Fitting an antibody to the strands and loops of an RNA-binding protein

A protein surface built from strands and short loops mixes greasy side chains, charges and polar backbone. An antibody that covers it displaces water from all three, and has to make up for the interactions that are lost. The target here, an RNA-binding protein from Actinomycetes, poses this problem.

The target sequence: MAEQLTKWSVTDGTVVRHMHYGLRVQIPSGEIGVVDRVDIADNYVNPADWPAIGSVVTVVGAGYAGSQLRLSTRPSHLDEARARTASTGEATARAGAEDLKGTQRVRPGEATR

The starting antibody Fv: VH: QVQLQESGPGLVKPSETLSLTCTVSGFLNPSDNPHWVRQAPGKGLEWLGVIYALEVPLYNTPFTSRLTISVDTSKNQFSLKLSSVTAADTAVYYCARKDSRFNIHWGQGTLVTVSS VL: EIVLTQSPDFQSVTPKEKVTITCRASQSVKKYLHWYQQKPDQSPKLLIKHTSKLESGIPSRFSGSGSGTDFTLTINSLEAEDAATYYCQQTYVGPWTFGQGTKLEIK

Here is the predicted structure of the unmutated complex.
């Protein structure tokens, strides 16, 4: 199995189709994921106002339903994803100078995201 | 490296269908997005359309009724058909292959003249 | 439809001089603005992608800047080989569009 997009990853994608259920979006790997219409924004969006086919959108990985990649363009999901990345970066920086004590710890470079 | 080559008739009669094929030296993958671009003599570049992930076309607005882009993955080819041509469709036609990371390769271009 | 307007349409320039070409979008294309060079009878050649990212193999005298609606291609010390037509292109919103082109000639 080729590498899957991890949940909460942030990437850009291109809207390649509108469906009644939402958007099909191609991410940099070439994989096509689905943004459910309820995950386009935090509030209702009229289909006439959905991102246009051929547009670039920022997407958040939402896991897989079987082999189908799920994505979100909700601002709240993007904020959460970026908060997770910032927390990981800070924890890595704090752990980066120490190989202090305890046997179970995150090595500084390995936790960097 | 990856090479693209346009092929097809250089002369097409008015009202007929212009038909071109682009052959890719490597494999066409679902990550590829084939494009067609043209350039009338002495004029600028005009984007015609794309076929996303080898299956979903998007055409430039003036061409939506006349243009078809298709793919034959078994031959590593994609094609252009432009119906009801006029002299205004005389141009050099370029194929291009662009992936999702904006790595782009162009064909050399082929002149198509629309004339009686 | 996003219209890209380049300026100037044509410029005759002296080698070693700094050249600036602008591209104005009718609405924001964010960073998704790219620059191509095209010499007579050749395919377009990508110079800069995503506003300012220099493509591999392109001389460092080329640079790009801008954001949103206003973008600039700069050639810091023009070489004779830089005589060509330059196009901007946006890929933020489909259908994609090109600017009308800027032709540079060397005196």
């Amino acid at each position: 199995m080729a590498e899957q997009l991890t949940k909460w990853s942030v990437t850009d994608g291109t809207v390649v189709r509108h469906m009644h259920y939402g958007l099909r979006v191609q991410i940099p790997s070439g994989e096509i994921g689905v943004v459910d219409r309820v995950d386009i924004a935090d509030n209702y969006v009229n289909p006439a106002d959905w991102p246009a086919i051929g547009s670039v959108v920022t997407v958040v990985g939402a896991g897989y339903a079987g082999s189908q990649l799920r994505l979100s363009t909700r601002p709240s999901h993007l904020d959460e994803a970026r908060a997770r990345t910032a927390s990981t970066g800070e924890a890595t920086a704090r752990a980066g100078a120490e190989d202090l004590k305890g046997t179970q710890r995150v090595r500084p470079g390995e936790a960097t995201r | 490296q990856v090479q693209l080559q346009e092929s097809g008739p250089g002369l097409v009669k008015p009202s007929e269908t212009l038909s071109l094929t682009c052959t890719v030296s490597g494999f066409l993958n679902p990550s590829d997005n084939p494009h067609w671009v043209r350039q009338a003599p002495g004029k600028g570049l005009e984007w015609l359309g794309v076929i996303y992930a080898l299956e979903v076309p998007l055409y430039n607005t003036p061409f939506t009724s006349r243009l078809t882009i298709s793919v034959d993955t078994s031959k590593n080819q994609f094609s252009l058909k432009l119906s009801s041509v006029t002299a205004a469709d005389t141009a050099v036609y370029y194929c291009a292959r662009k992936d999702s990371r904006f790595n782009i390769h162009w064909g050399q271009g082929t002149l198509v003249t629309v004339s009686s | 439809e996003i219209v890209l307007t380049q300026s100037p349409d044509f410029q005759s320039v002296t080698p070693k001089e700094k050249v600036t070409i602008t591209c104005r979008a009718s609405q924001s294309v964010k960073k998704y603005l790219h620059w191509y060079q095209q010499k007579p009878d050749q395919s377009p050649k990508l110079l800069i992608k995503h506003t300012s990212k220099l493509e591999s193999g392109i001389p460092s005298r080329f640079s790009g800047s801008g954001s949103g609606t206003d973008f600039t291609l700069t050639i810091n010390s023009l070489e004779a080989e830089d005589a060509a037509t330059y196009y901007c292109q946006q890929t933020y919103v489909g259908p994609w569009t090109f600017g009308q082109g800027t032709k540079l000639e060397i005196k």

The structures and binding effects described here are all computed, not measured. Antibody residues carry a VH or VL label, and unlabelled residues belong to the target. Numbering runs sequentially along each chain.

Round 1 makes VL V93N + W96Y in CDR-L3, where the valine grazes target G54 and S55 and the tryptophan grazes G54. Claim: this variant binds better than the starting design. Agree or disagree?

Prediction: Agree, it binds far better, and both mutations are carried forward. VL Y96 hydrogen-bonds to the backbone of G54, while VL N93 stays peripheral. Elsewhere, VH S31 picks up Q26 and G30, and VH Y52 replaces VH L58 against I53. The tyrosine's new bond is a plausible cause, though neither mutation is tested alone.

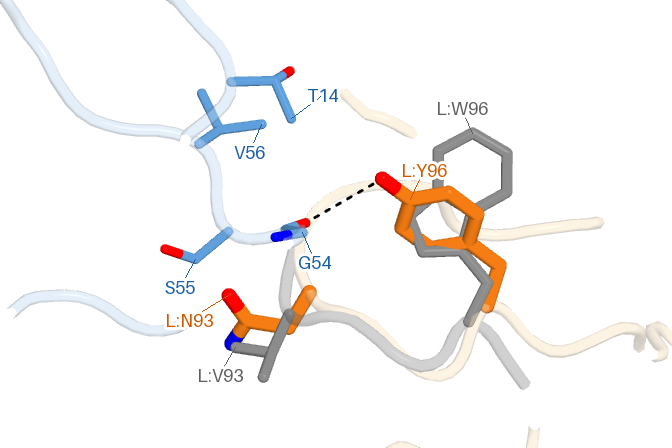
VL V93N + W96Y near target T14, G54, S55 and V56, with old side chains gray, new ones orange and target residues blue. Here and below, any dashes link polar atoms that lie close in one sampled model; a bond that most other predictions lack is treated as absent in the text.

Round 2 tries VH V56R + S100V. The valine rests against R17, while the serine, in CDR-H3, touches Q26 and P28 and hydrogen-bonds to the backbone of P28 and G30. Does the pair weaken the interaction?

Prediction: Yes, it weakens it greatly. VH V100 touches the loop but has no hydroxyl to bond with, and VH R101 loses hold of P28. VH R56 still meets R17, so neighboring positive charges may add to the cost.

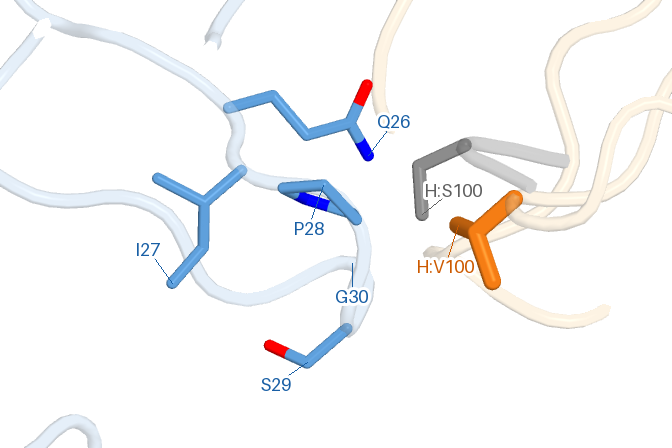
VH S100V beside target Q26 through G30.

Round 3 brings VH N33S + VL Y32D. The asparagine hydrogen-bonds to Q26, and the tyrosine bonds to D12 while lying against D12 and V56. What happens to affinity?

Prediction: Affinity falls sharply. The model cannot place this variant reliably, so its contacts are unknown. Serine may be too short to reach Q26, and aspartate could repel D12.

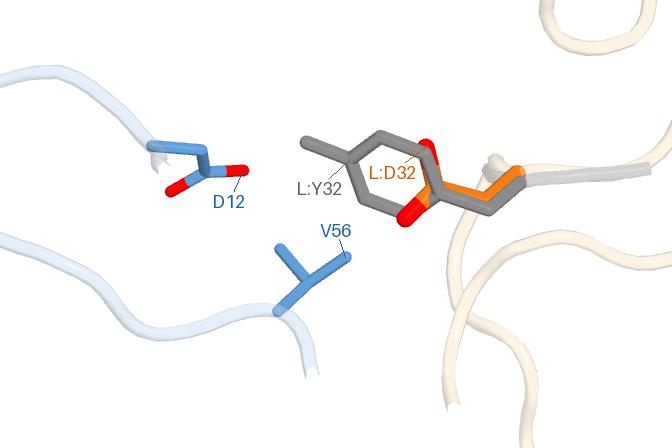
VL Y32D overlaid on the earlier design's pose, with target D12 and V56.

Round 4 tests VH S31Y + S100F. VH S31 touches G30 and bonds through its backbone to Q26, while VH S100 bonds to the P28 loop. Is this a gain-of-affinity pair?

Prediction: No, it reduces affinity. VH Y31 keeps the serine's contacts and adds E31, but the pose shifts, VH F100 contacts only S29, and VH R101 lets go of P28. The phenyl ring probably fits poorly where a small hydroxyl sat.

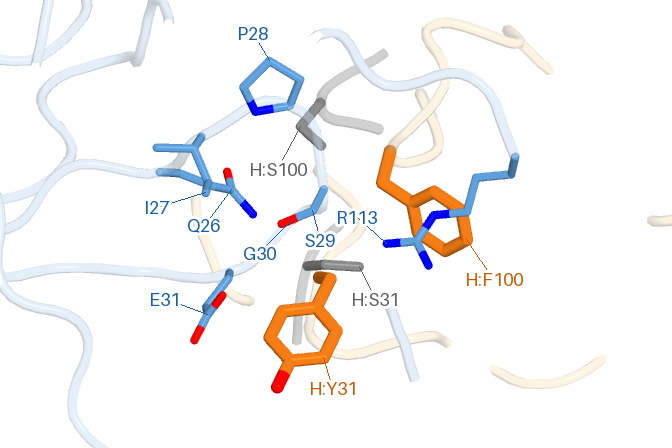
VH S31Y + S100F beside target Q26 through E31.

Round 5 makes VH P30S + VL N93R. The proline only brushes Q26, as the asparagine does G54, S55 and V56. Claim: the variant binds better than the best design so far. Agree or disagree?

Prediction: Disagree; it's about equal and is not kept. VL R93 leans on S55 and bonds to the V56 backbone, but VH S31 loses its contacts. The gains and losses may cancel.

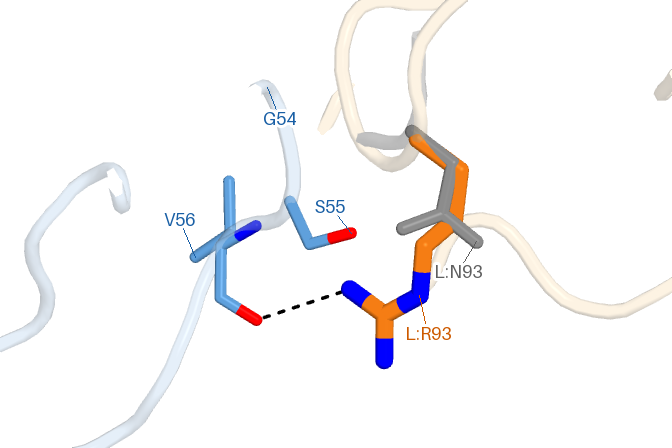
VL N93R with target G54, S55 and V56.

Round 6 tries VH S100V + R101L, changing two residues that both touch P28 and hydrogen-bond to its backbone. Does this weaken the interaction?

Prediction: Yes, binding weakens. Both replacements still touch P28, but neither side chain can hydrogen-bond. This suggests that nonpolar contact alone serves this loop less well.

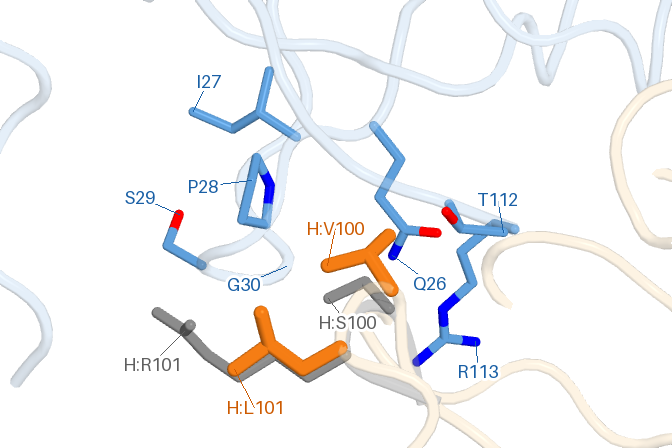
VH S100V + R101L with target Q26 through G30, T112 and R113.

Round 7 introduces VH S31D + S100T. The first serine bonds to Q26, and the second to the backbone of P28 and G30. What happens to affinity?

Prediction: Affinity falls. VH T100 keeps the P28 bond but not the one to G30, VH D31 lacks the Q26 bond, and VH R101 sits less snugly against P28. Threonine's extra methyl may disturb the fit, although the aspartate could also be responsible.

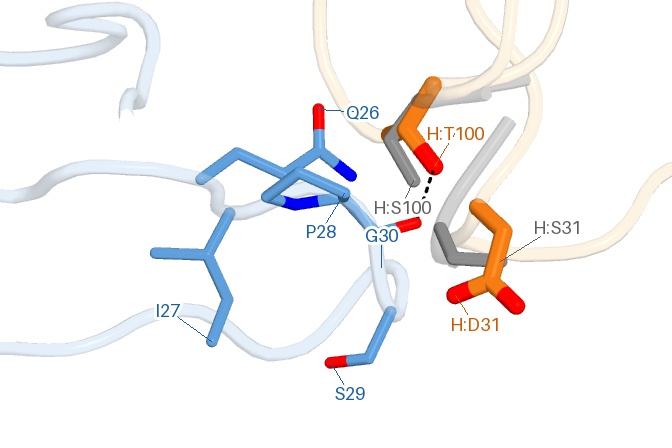
VH S31D + S100T near target Q26 through G30.

Round 8 tests VH Y52G + S100G. The tyrosine, in CDR-H2, covers T14, V16, I53 and G54, and the serine bonds to the P28 loop. Do these mutations bring a gain in affinity?

Prediction: No, they reduce it greatly, and no dependable pose emerges. Glycine removes both side chains and can loosen loops, either of which could explain the loss.

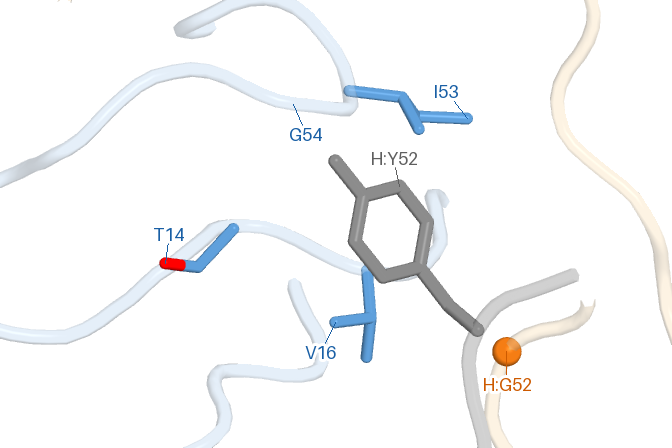
VH Y52G overlaid on the earlier design's pose, with target T14, V16, I53 and G54.

Round 9 makes VH S31Y alone, replacing the CDR-H1 serine that meets Q26 and G30. Claim: this is a better binder than the best design so far. Agree or disagree?

Prediction: Disagree; it's about equal, so serine stays. Tyrosine keeps both contacts, as the Q26 bond uses the antibody's backbone. That points to VH S100F as the likely problem in round 4.

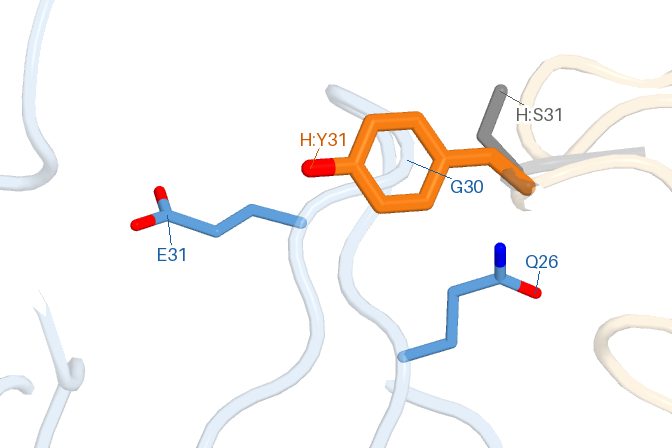
VH S31Y with target Q26, G30 and E31.

Round 10 tries VH E55D + VL K30R. The glutamate currently forms a salt bridge with R17, and the lysine, in CDR-L1, has no lasting target contact. Does the pair weaken the interaction?

Prediction: No, the interaction tightens, and both mutations are carried forward. VH D55 preserves the R17 bridge, and VL R30 adds one to D12. Arginine's long reach and broad charged tip may explain the gain, but the two changes are not separated.

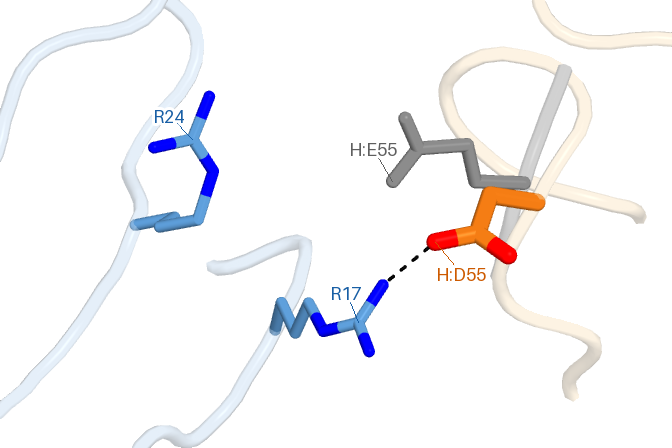
VH E55D with target R17 and R24.

Round 11 introduces VL Y92F. This tyrosine lies against V56, and their backbones share a hydrogen bond. What happens to affinity?

Prediction: Affinity holds steady, and tyrosine is retained. Phenylalanine makes both contacts, so the hydroxyl appears dispensable.

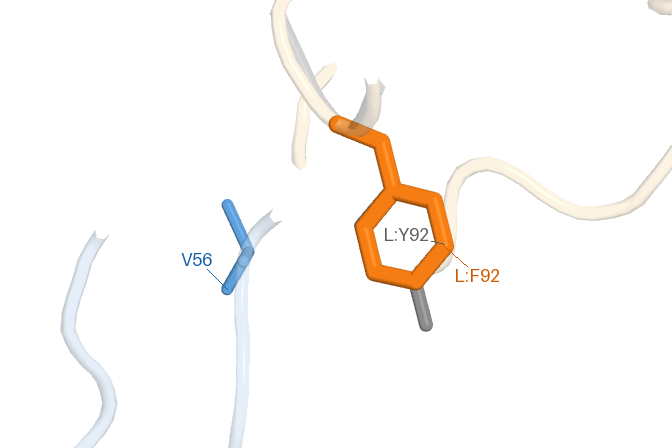
VL Y92F beside target V56.

Round 12 tests VL N93Q, lengthening a side chain that skims G54, S55 and V56. Is it a gain-of-affinity mutation?

Prediction: No, affinity is about unchanged, and asparagine stays. Glutamine only skims G54 and S55, probably too lightly to matter.

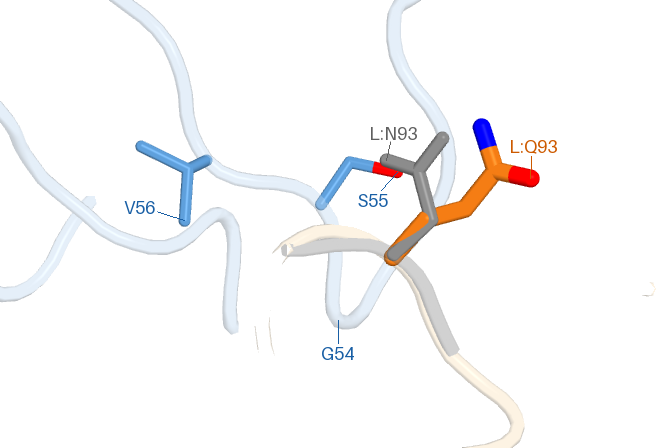
VL N93Q near target G54, S55 and V56.

Round 13 makes VH Y52G + VL Y32F. The first tyrosine covers the patch around V16 and I53, and the second touches V56 and bonds to D12. Claim: the variant binds better than the best design so far. Agree or disagree?

Prediction: Disagree; it binds far worse, with no trustworthy pose. Both variants containing VH Y52G end this way, which suggests that the ring matters. Losing the hydroxyl that meets D12 may also contribute.

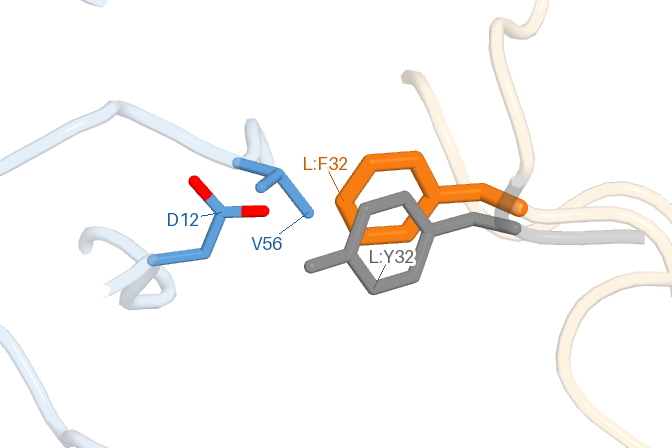
VL Y32F overlaid on the earlier design's pose, with target D12 and V56.

Round 14 tries VH R101V. The arginine rests on P28 and hydrogen-bonds to its backbone. Does the mutation weaken the interaction?

Prediction: No, the interaction is essentially unaffected, and arginine stays. Valine keeps the P28 contact without the bond. That tolerance suggests the loss in round 6 comes mainly from VH S100V, though that round puts leucine at VH 101.

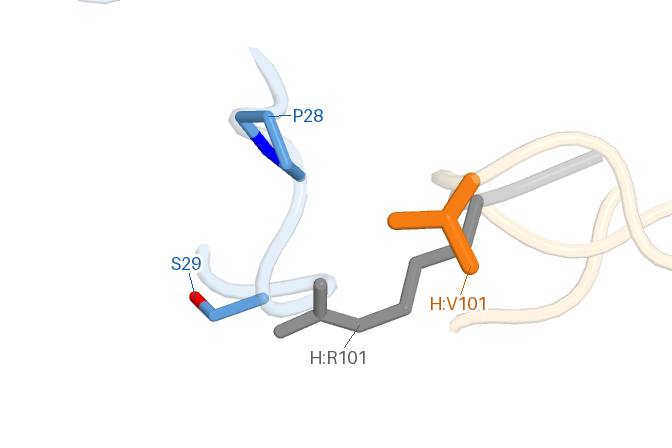
VH R101V with target P28 and S29.

Round 15 introduces VH Y52F, removing the hydroxyl from the ring over T14, V16, I53 and G54. What happens to affinity?

Prediction: Affinity rises, and the mutation is carried forward. Phenylalanine covers the same four residues, and VH L54 now settles against R17, R24 and I32. The VH D55 salt bridge, the VH S31 contact with G30 and the VL G94 backbone bond to G54 all disappear. A plain ring probably suits this largely nonpolar patch and may let CDR-H2 sit closer.

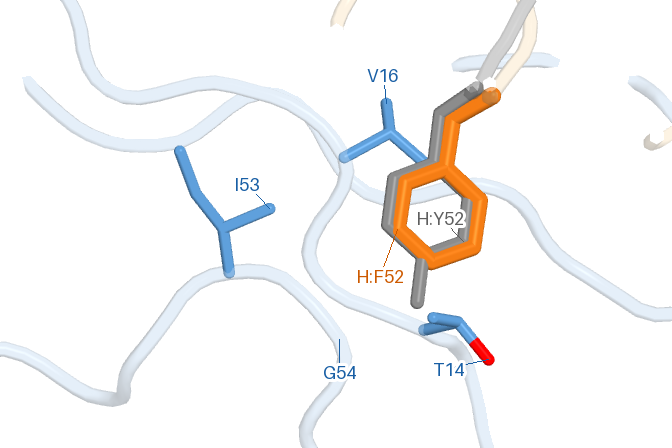
VH Y52F with target T14, V16, I53 and G54.

Round 16 tests VL Y92Q, replacing the tyrosine that lies on V56 and pairs with its backbone. Is it a gain-of-affinity mutation?

Prediction: No, affinity stays about the same, and tyrosine remains. Glutamine keeps the backbone pairing and trades the ring's contact for another bond to the V56 backbone, while VL R30 gains a bond to T58. The pairing seems to matter more here than the side chain.

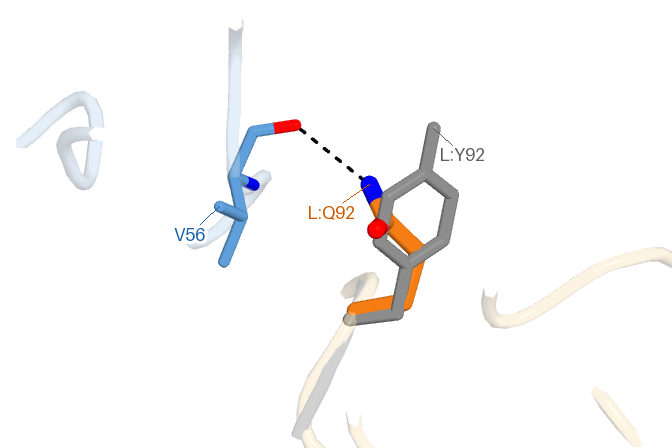
VL Y92Q beside target V56.

Round 17 makes VL G94F + Y96F. The glycine now only grazes G54, while the tyrosine touches G54 and bonds to its backbone. Claim: this variant binds better than the best design so far. Agree or disagree?

Prediction: Disagree; it binds far worse. Neither phenylalanine makes much contact, and the G54 bond is gone. VH L54 loses its contacts, although VH S31, VH D55 and VH L58 recover earlier ones. The missing hydroxyl, the bulk replacing glycine, or both could be responsible.

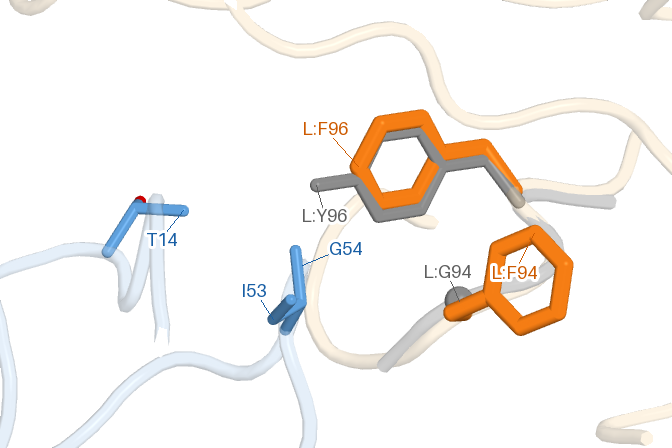
VL G94F + Y96F with target T14, I53 and G54.

The best design overall comes from round 15 and is predicted to bind far better than the start, with a confidently modelled interface. It carries VH Y52F + E55D and VL K30R + V93N + W96Y.

Its sequence: VH: QVQLQESGPGLVKPSETLSLTCTVSGFLNPSDNPHWVRQAPGKGLEWLGVIFALDVPLYNTPFTSRLTISVDTSKNQFSLKLSSVTAADTAVYYCARKDSRFNIHWGQGTLVTVSS VL: EIVLTQSPDFQSVTPKEKVTITCRASQSVRKYLHWYQQKPDQSPKLLIKHTSKLESGIPSRFSGSGSGTDFTLTINSLEAEDAATYYCQQTYNGPYTFGQGTKLEIK

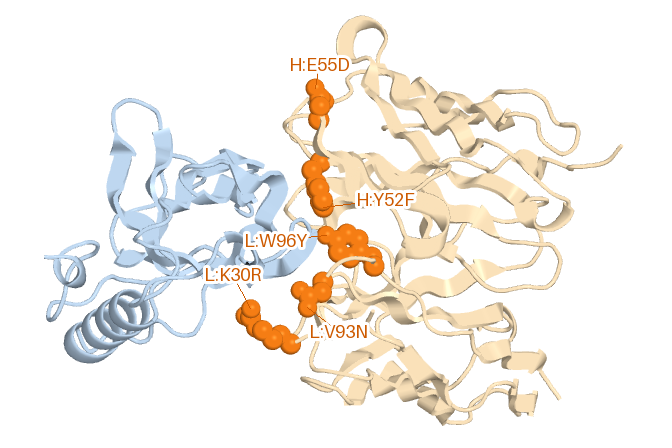
The final complex, with the target pale blue, the antibody pale orange and side chains that differ from the start as orange spheres.

The predictions favor a binder that hydrogen-bonds to this target's exposed backbone and covers its nonpolar patch. That means a small serine at VH 100 for the P28 loop, tyrosine at VL 96 for G54, and phenylalanine at VH 52 over V16 and I53, supported by VH L54. Around these, VH N33 and the backbone of VH 31 hold Q26, VL R30 and VL Y32 hold D12, and the backbone of VL 92 pairs with V56. Several of these preferences rest on paired mutations or on modelled contacts alone.

VH 31, VH 101, VL 92 and VL 93 each accept at least one other side chain with little predicted effect. The changes to avoid are those found in the variants predicted to bind worse: glycine at VH 52, replacements for VH S100, shortening VH N33 while putting an acid near D12, and phenylalanines at both VL 94 and VL 96.